Engineer: The target is the glutamate-rich protein GrpB from Bacillales: MRKVEVCSYNEKWAQMFMEEAEKLNHIFRNEIVDIHHIGSTSVLGLKAKPTIDIMPVVNDINNVDKYNLEMQEIGYEPKGENGIPGRRYFQKGGDNRSHHVHIYQIGSYEIKRHLAFRDYLKSHTDEIKNYGELKEKLADIELKALEWYEENNNKSLNNRL

The starting minibinder is: MSKEEKYFLAQEAQYDEYGGVSPEEFFEEFEELFESRGLDVEVPDVKDDSSPEEVGKAVLELIEEVEKKLKQ

Predicted complex (target, then binder):
Amino acid sequence: MRKVEVCSYNEKWAQMFMEEAEKLNHIFRNEIVDIHHIGSTSVLGLKAKPTIDIMPVVNDINNVDKYNLEMQEIGYEPKGENGIPGRRYFQKGGDNRSHHVHIYQIGSYEIKRHLAFRDYLKSHTDEIKNYGELKEKLADIELKALEWYEENNNKSLNNRL
Amino acid sequence: MSKEEKYFLAQEAQYDEYGGVSPEEFFEEFEELFESRGLDVEVPDVKDDSSPEEVGKAVLELIEEVEKKLKQ
Repeated sequence: MRKVEVCSYNEKWAQMFMEEAEKLNHIFRNEIVDIHHIGSTSVLGLKAKPTIDIMPVVNDINNVDKYNLEMQEIGYEPKGENGIPGRRYFQKGGDNRSHHVHIYQIGSYEIKRHLAFRDYLKSHTDEIKNYGELKEKLADIELKALEWYEENNNKSLNNRL
Repeated sequence: MSKEEKYFLAQEAQYDEYGGVSPEEFFEEFEELFESRGLDVEVPDVKDDSSPEEVGKAVLELIEEVEKKLKQ
């Protein structure tokens, strides 16, 4: 379980995306058709966990697994489909995740889903605050659950003594 | 904001903030967290074939139930 706070939009997130996208282009070369910044860090002004979500689009998803060793060399853990058929998912940073990579084959519905939601928020700036607040609440309950054991466990031990 | 829009945003928060893990896996992770910490909160029983509306509603219920438990 990881301890990650939702924070205010950080203007460096776009540069972090660009820097990582360059590394991914070097690994996958001509397999990549396109590469997108997605998720909450791609929306100006949106509060987000500071994990950069990147979506490379490839010609043939079956060719992606050949590059798992090169991905590991730059710190990624390959996760296969990780619950979404036809995806290749990678995460970097362990408990302090810095990047998620979601690779889809050209024509995948998931490409449209990710881009449509990002573009929806970009065009509905009045909803950016509402969505950010929801994400803060979700992150807050996760953090408070993590803290629950330590506080109550210490009380239980003290009461026995 | 309409109820439908709240559910839509909540479903997308589940998907967006957790690396696109399935709804079932998302709620299982919270259940495991709560059990490991001794936090007695019922976690909604969500399946991967649950509708987006059901997933969104379950996310909001999860938040509400945890907030109630921690409020004392």

All structures and binding effects here are computed predictions, not laboratory measurements.

Does E5I+E12I+D16Q+G19W reduce the binder's affinity for the target?

Analyst: Yes, predicted affinity falls sharply, and no reliable bound arrangement emerges. The binder's first helix gives up Glu12's salt bridge to target Arg113, along with Glu5 and Asp16, which hydrogen-bond to target Tyr120 and to Ser40 and Tyr131, respectively. Trp19 also adds bulk to the binder's following loop. Any of these could contribute, and the start remains the parent sequence.

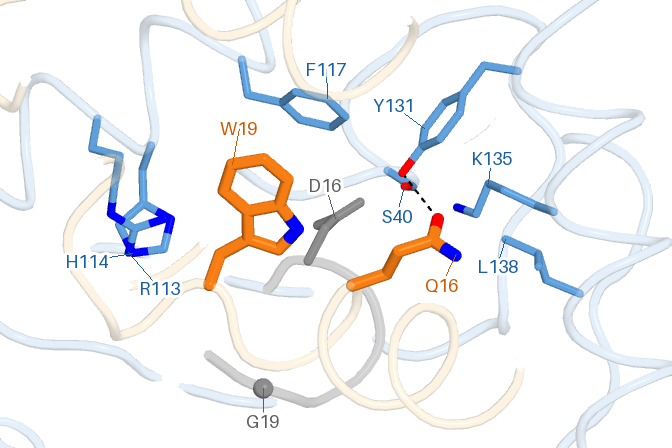
D16Q and G19W near target Ser40, Tyr131 and Lys135, with old side chains gray, new ones orange and target residues blue. Here and below, any dashes link polar atoms that lie close in one sampled model; the text goes by what most predictions agree on, which may be fewer bonds.

Engineer: Briefly: Y15E+G20D+F30M+F34L and binding?

Analyst: The prediction improves. In the binder's first helix, Glu15 trades tyrosine's packing and hydrogen bonds for a salt bridge to target Arg113, while loop residue Asp20 gains one to target Arg2. In its second helix, Met30 keeps contact with target Ile141, and Leu34 loosens against target Ala145. The new charge pairs plausibly help, though neither is tried alone. This mutant becomes the parent sequence.

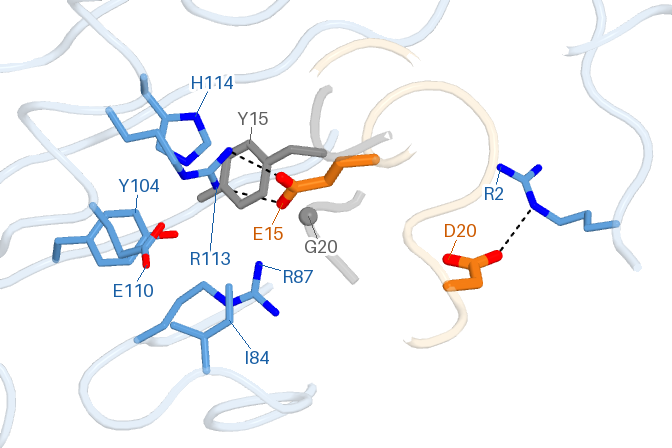
Y15E and G20D with target Arg2, Arg113 and His114.

Engineer: Would A13L+D20A+L62F+L70A be considered affinity-maturing?

Analyst: No, it severely erodes predicted affinity, leaving no convincing complex. Binder Ala13 sits against target Tyr131 and Leu134, where leucine may crowd the first helix. The binder also loses Asp20's charge and, in its third helix, the Leu70 side chain that rests on target Lys144 and Trp148.

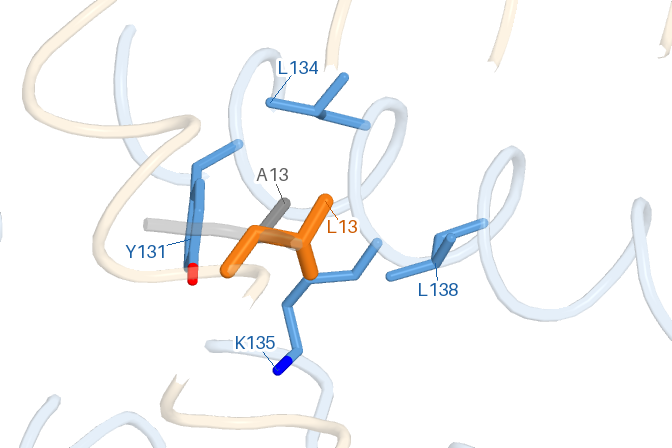
A13L beside target Tyr131 and Leu134.

Engineer: Does A10M+E12W reduce affinity?

Analyst: Yes, modelled affinity drops greatly, and the binder's placement becomes uncertain. In its first helix, Ala10 only grazes target Leu134, whereas Glu12 pairs with target Arg113 and lies against Phe117. Replacing that acid with a bulky, neutral ring is the likelier cause.

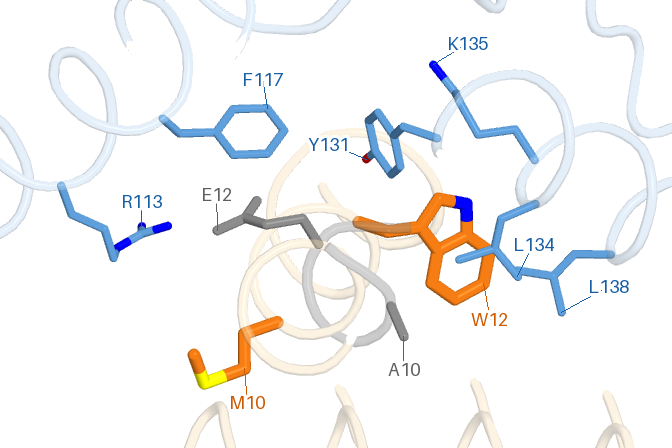
E12W and A10M with target Arg113, Phe117 and Leu134.

Engineer: Briefly: Q11I+Q14M and binding?

Analyst: Predicted binding improves. In the binder's first helix, Gln11 has no lasting partner, but Ile11 leans on target Arg113, whose long side chain offers some nonpolar surface. Binder Met14, like the glutamine before it, only brushes target Leu138. Binder Glu4 also gains a hydrogen bond to target Tyr109 and a salt bridge to Lys112, though some other contacts lapse. The added packing may be what helps. Both changes join the parent sequence.

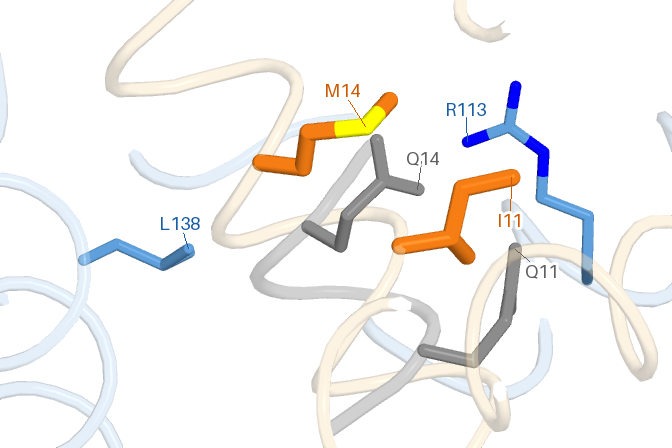
Q11I and Q14M with target Arg113 and Leu138.

Engineer: Would L39Q+Q72Y count as affinity-maturing?

Analyst: No, expected affinity erodes badly. The binder's loop residue Leu39 covers target Ala145 and Trp148, while polar Gln39 keeps only the tryptophan. At the binder's end, Tyr72 gains contact with target Lys144, apparently too little to offset poorer coverage of that hydrophobic patch.

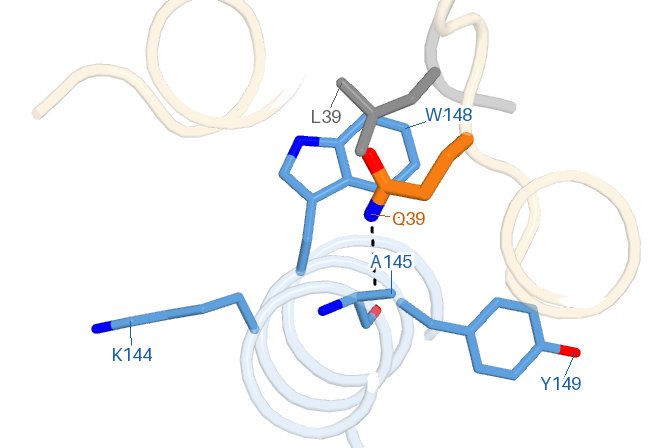
L39Q beside target Ala145 and Trp148.

Engineer: Does R37K+D48N reduce affinity?

Analyst: Yes, it is predicted to. Arg37, in the binder's second helix, stretches over target Ala145, Leu146 and Tyr149. Lysine keeps the charge but misses Leu146, suggesting that shape matters. The binder's loop position 48 loses a faint contact with target Gly83 and Pro85, and binder Glu4 loses its polar contacts.

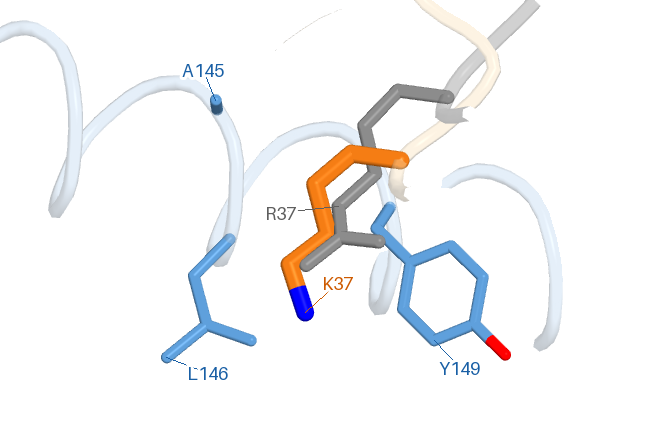
R37K against target Ala145, Leu146 and Tyr149.

Engineer: Briefly: M30F+R37L+D48N+L62F and binding?

Analyst: It impairs computed binding. Binder Phe30 and Phe62 still meet target Ile141, and binder Leu37 keeps arginine's partners, so those contacts explain little. As in the previous mutant, D48N is present and binder Glu4 lets go of target Tyr109 and Lys112, but neither is established as the cause.

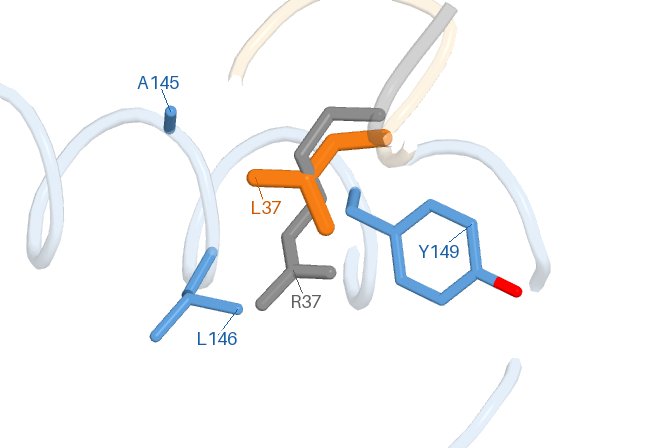
R37L against target Ala145, Leu146 and Tyr149.

Engineer: Would D20L+F26A mature affinity?

Analyst: No, predicted affinity erodes steeply, with no dependable binding geometry. In the current parent sequence, loop residue Asp20 pairs with target Arg97, which leucine cannot do. Binder Phe26 only skims target Leu138, though removing its ring might destabilize the second helix's packing within the binder.

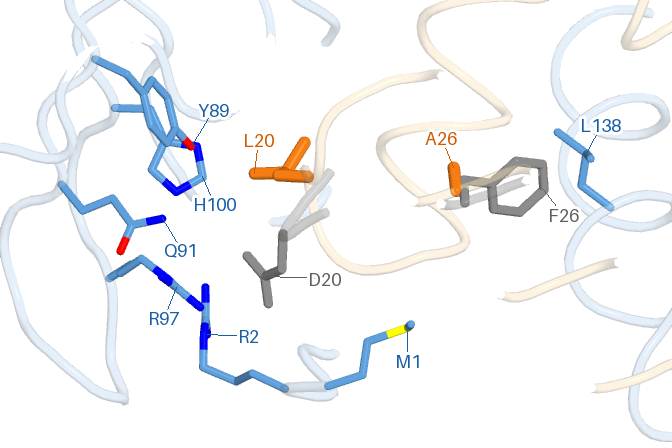
D20L and F26A overlaid on the parent's pose, near target Arg97 and Leu138.

Engineer: Does E31D+I63L reduce affinity?

Analyst: No, predicted affinity stays about level. Neither acid at position 31, in the binder's second helix, holds on to the target. In the third helix, Leu63 keeps isoleucine's contacts with target Lys137 and Leu138 and reaches Ile141, which binder Leu62 releases. It looks like an even trade, and the parent sequence stays.

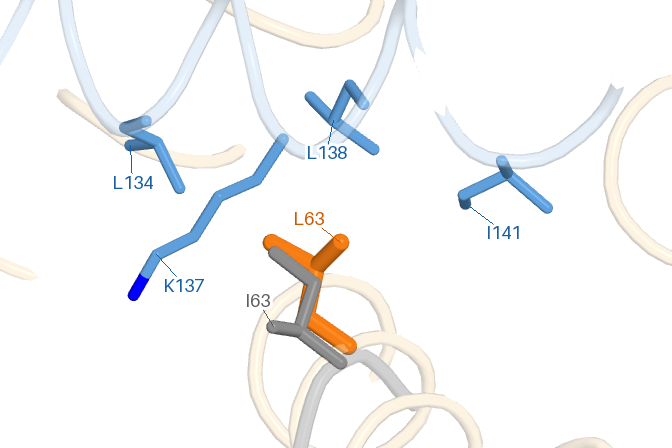
I63L among target Lys137, Leu138 and Ile141.

Engineer: Briefly: E5Q+A10S+E12R+L33K and binding?

Analyst: Modelled binding is heavily impaired. Binder Arg12 still touches target Phe117, but puts a positive charge beside Arg113 where there was a salt bridge. That reversal probably outweighs binder Gln5's new hydrogen bond to target Tyr120 and binder Lys33's new salt bridge to target Glu142.

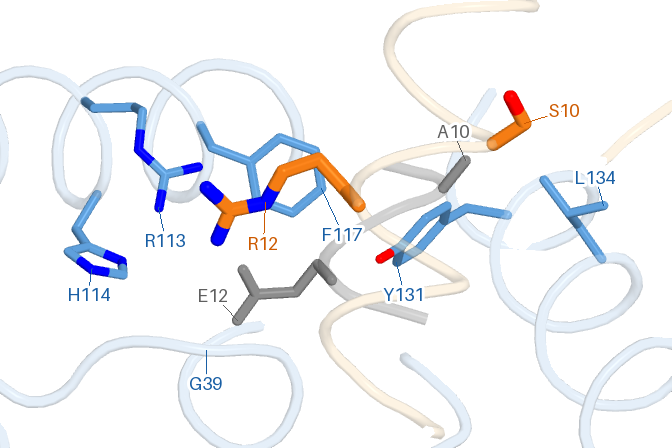
E12R and A10S with target Arg113, Phe117 and Leu134.

Engineer: Would L9I+E15D+E17Y+R37F be considered affinity-maturing?

Analyst: No, it greatly erodes predicted affinity. Leu9, in the binder's first helix, nestles among target Phe117, Tyr120 and Tyr131, and the differently branched isoleucine misses Tyr120. Yet binder Asp15 keeps the salt bridge, Phe37 keeps its partners, and Tyr17 adds contact with target Val6 and Ala139. The contacts do not readily explain so large a loss.

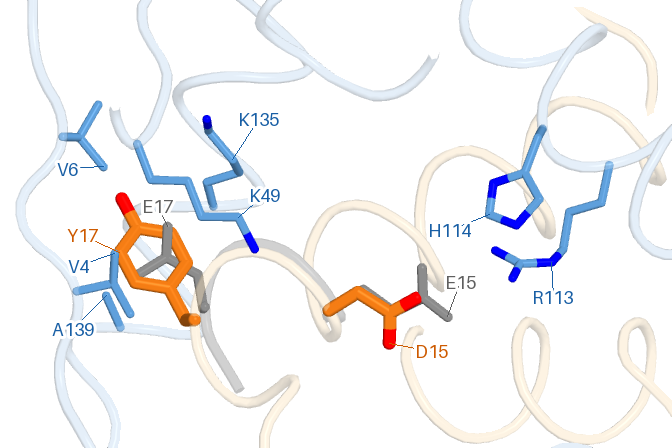
E17Y and E15D with target Val6, Arg113, Lys135 and Ala139.

Engineer: Does L9Q+A10I+E12V+I63L reduce affinity?

Analyst: Yes, drastically in the prediction, which cannot place the binder reliably. Binder Gln9 brings a polar group to the target's aromatic patch, and binder Val12 cannot pair with target Arg113. Since I63L is tolerated alongside E31D, suspicion falls on the first-helix changes.

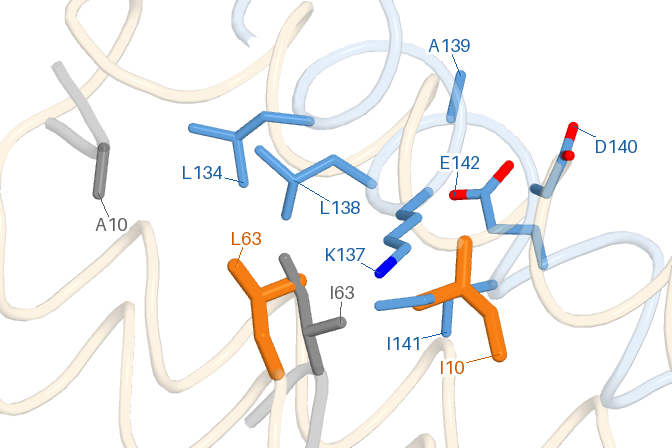
I63L and A10I overlaid on the parent's pose, with target Leu134, Lys137 and Leu138.

Engineer: Briefly: A10I+E12V+A13F+E17K and binding?

Analyst: Expected binding suffers severely, and no trustworthy complex forms. The binder's first helix again loses Glu12, while Phe13 puts a large ring where alanine fits against target Tyr131. Binder Lys17 may also repel target Lys135, which the original glutamate touches.

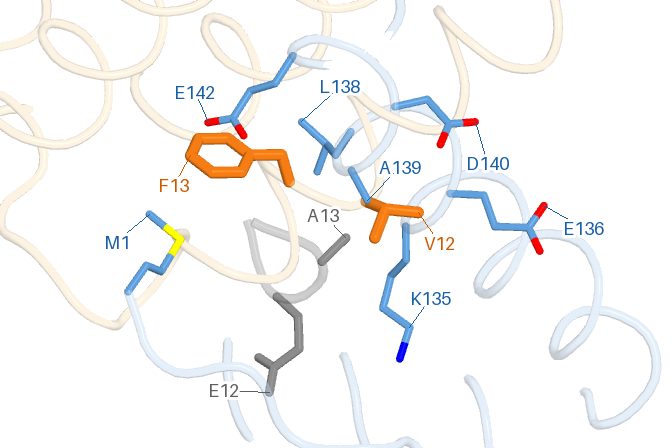
A13F and E12V overlaid on the parent's pose, with target Lys135, Leu138 and Ala139.

Engineer: Would E5D+I11T+R37L+L39K mature affinity?

Analyst: No, computed affinity falls a long way. The shorter binder Asp5 nearly loses target Tyr120, although binder Thr11 still meets target Arg113. Binder Leu37 slips off target Leu146, and charged binder Lys39 off target Ala145. Thinner packing in both regions may be responsible, along with binder Asp16's lost hydrogen bond to target Tyr131.

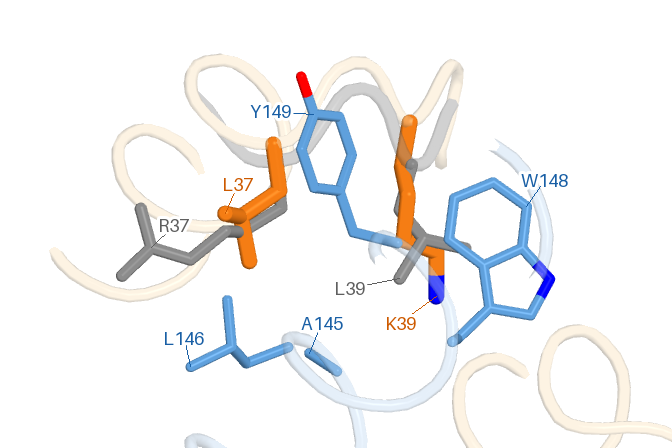
R37L and L39K with target Ala145, Leu146, Trp148 and Tyr149.

Engineer: Does E12Q+A13L+D16Y+E17H reduce affinity?

Analyst: Yes, by a wide predicted margin. Binder Gln12 hydrogen-bonds to target Arg113 in place of the salt bridge. Binder Tyr16 finds target His114 and Phe117 but abandons aspartate's links to Ser40, Lys49, Tyr131 and Lys135. Binder Leu13 and His17 both widen their contacts, so extra packing seems a poor substitute for this polar network.

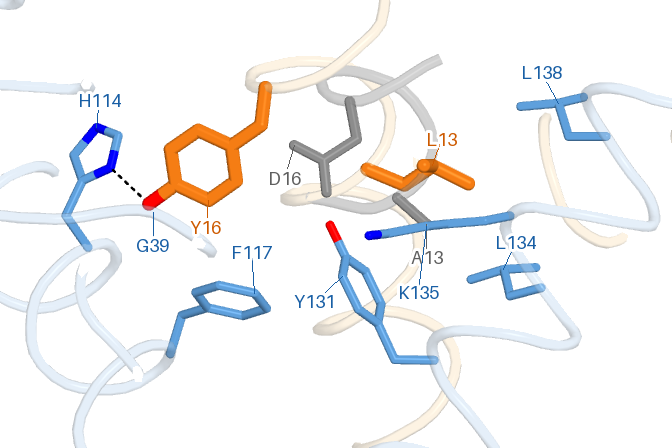
D16Y and A13L with target His114, Phe117, Tyr131 and Lys135.

Engineer: Briefly: D16E+I63F and binding?

Analyst: It impairs predicted binding. Binder Glu16 retains aspartate's partners, though its extra length might strain the fit. In the binder's third helix, Phe63 loses target Leu138 and neighboring Leu62 loses target Ile141, suggesting that the ring fits less well than isoleucine.

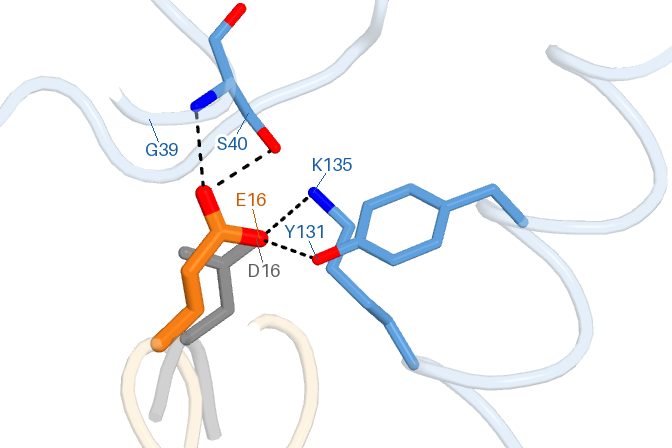
D16E with target Ser40, Tyr131 and Lys135.

Engineer: Which design is best overall?

Analyst: The one carrying Q11I+Q14M+Y15E+G20D+F30M+F34L, predicted to bind far better than the start: MSKEEKYFLAIEAMEDEYGDVSPEEFFEEMEELLESRGLDVEVPDVKDDSSPEEVGKAVLELIEEVEKKLKQ

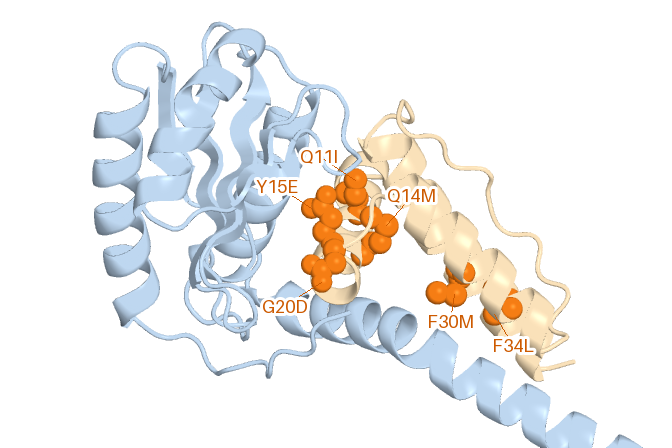
The final complex, with the target pale blue, the binder pale orange and side chains that differ from the start as orange spheres.

Engineer: What does this target want from a binder?

Analyst: The predictions favor acids facing the target's basic residues: binder Glu12 and Glu15 at target Arg113, binder Asp16 at target Lys135 with hydrogen bonds to Ser40 and Tyr131, and binder Asp20 near target Arg97. Around these, they favor hydrophobic side chains, with binder Leu9 in the aromatic patch, Ile11 along target Arg113, and a small Ala13 against target Tyr131.

Further along, they favor a long side chain like binder Arg37 across target Leu146 and Tyr149, a nonpolar one like binder Leu39 on target Ala145 and Trp148, and isoleucine or leucine at binder position 63 against target Leu138.

Because the changes come in groups, each preference is an inference. The pattern argues against removing or reversing the charge at binder position 12, adding bulk at 13 or 16, and making 9 or 39 polar.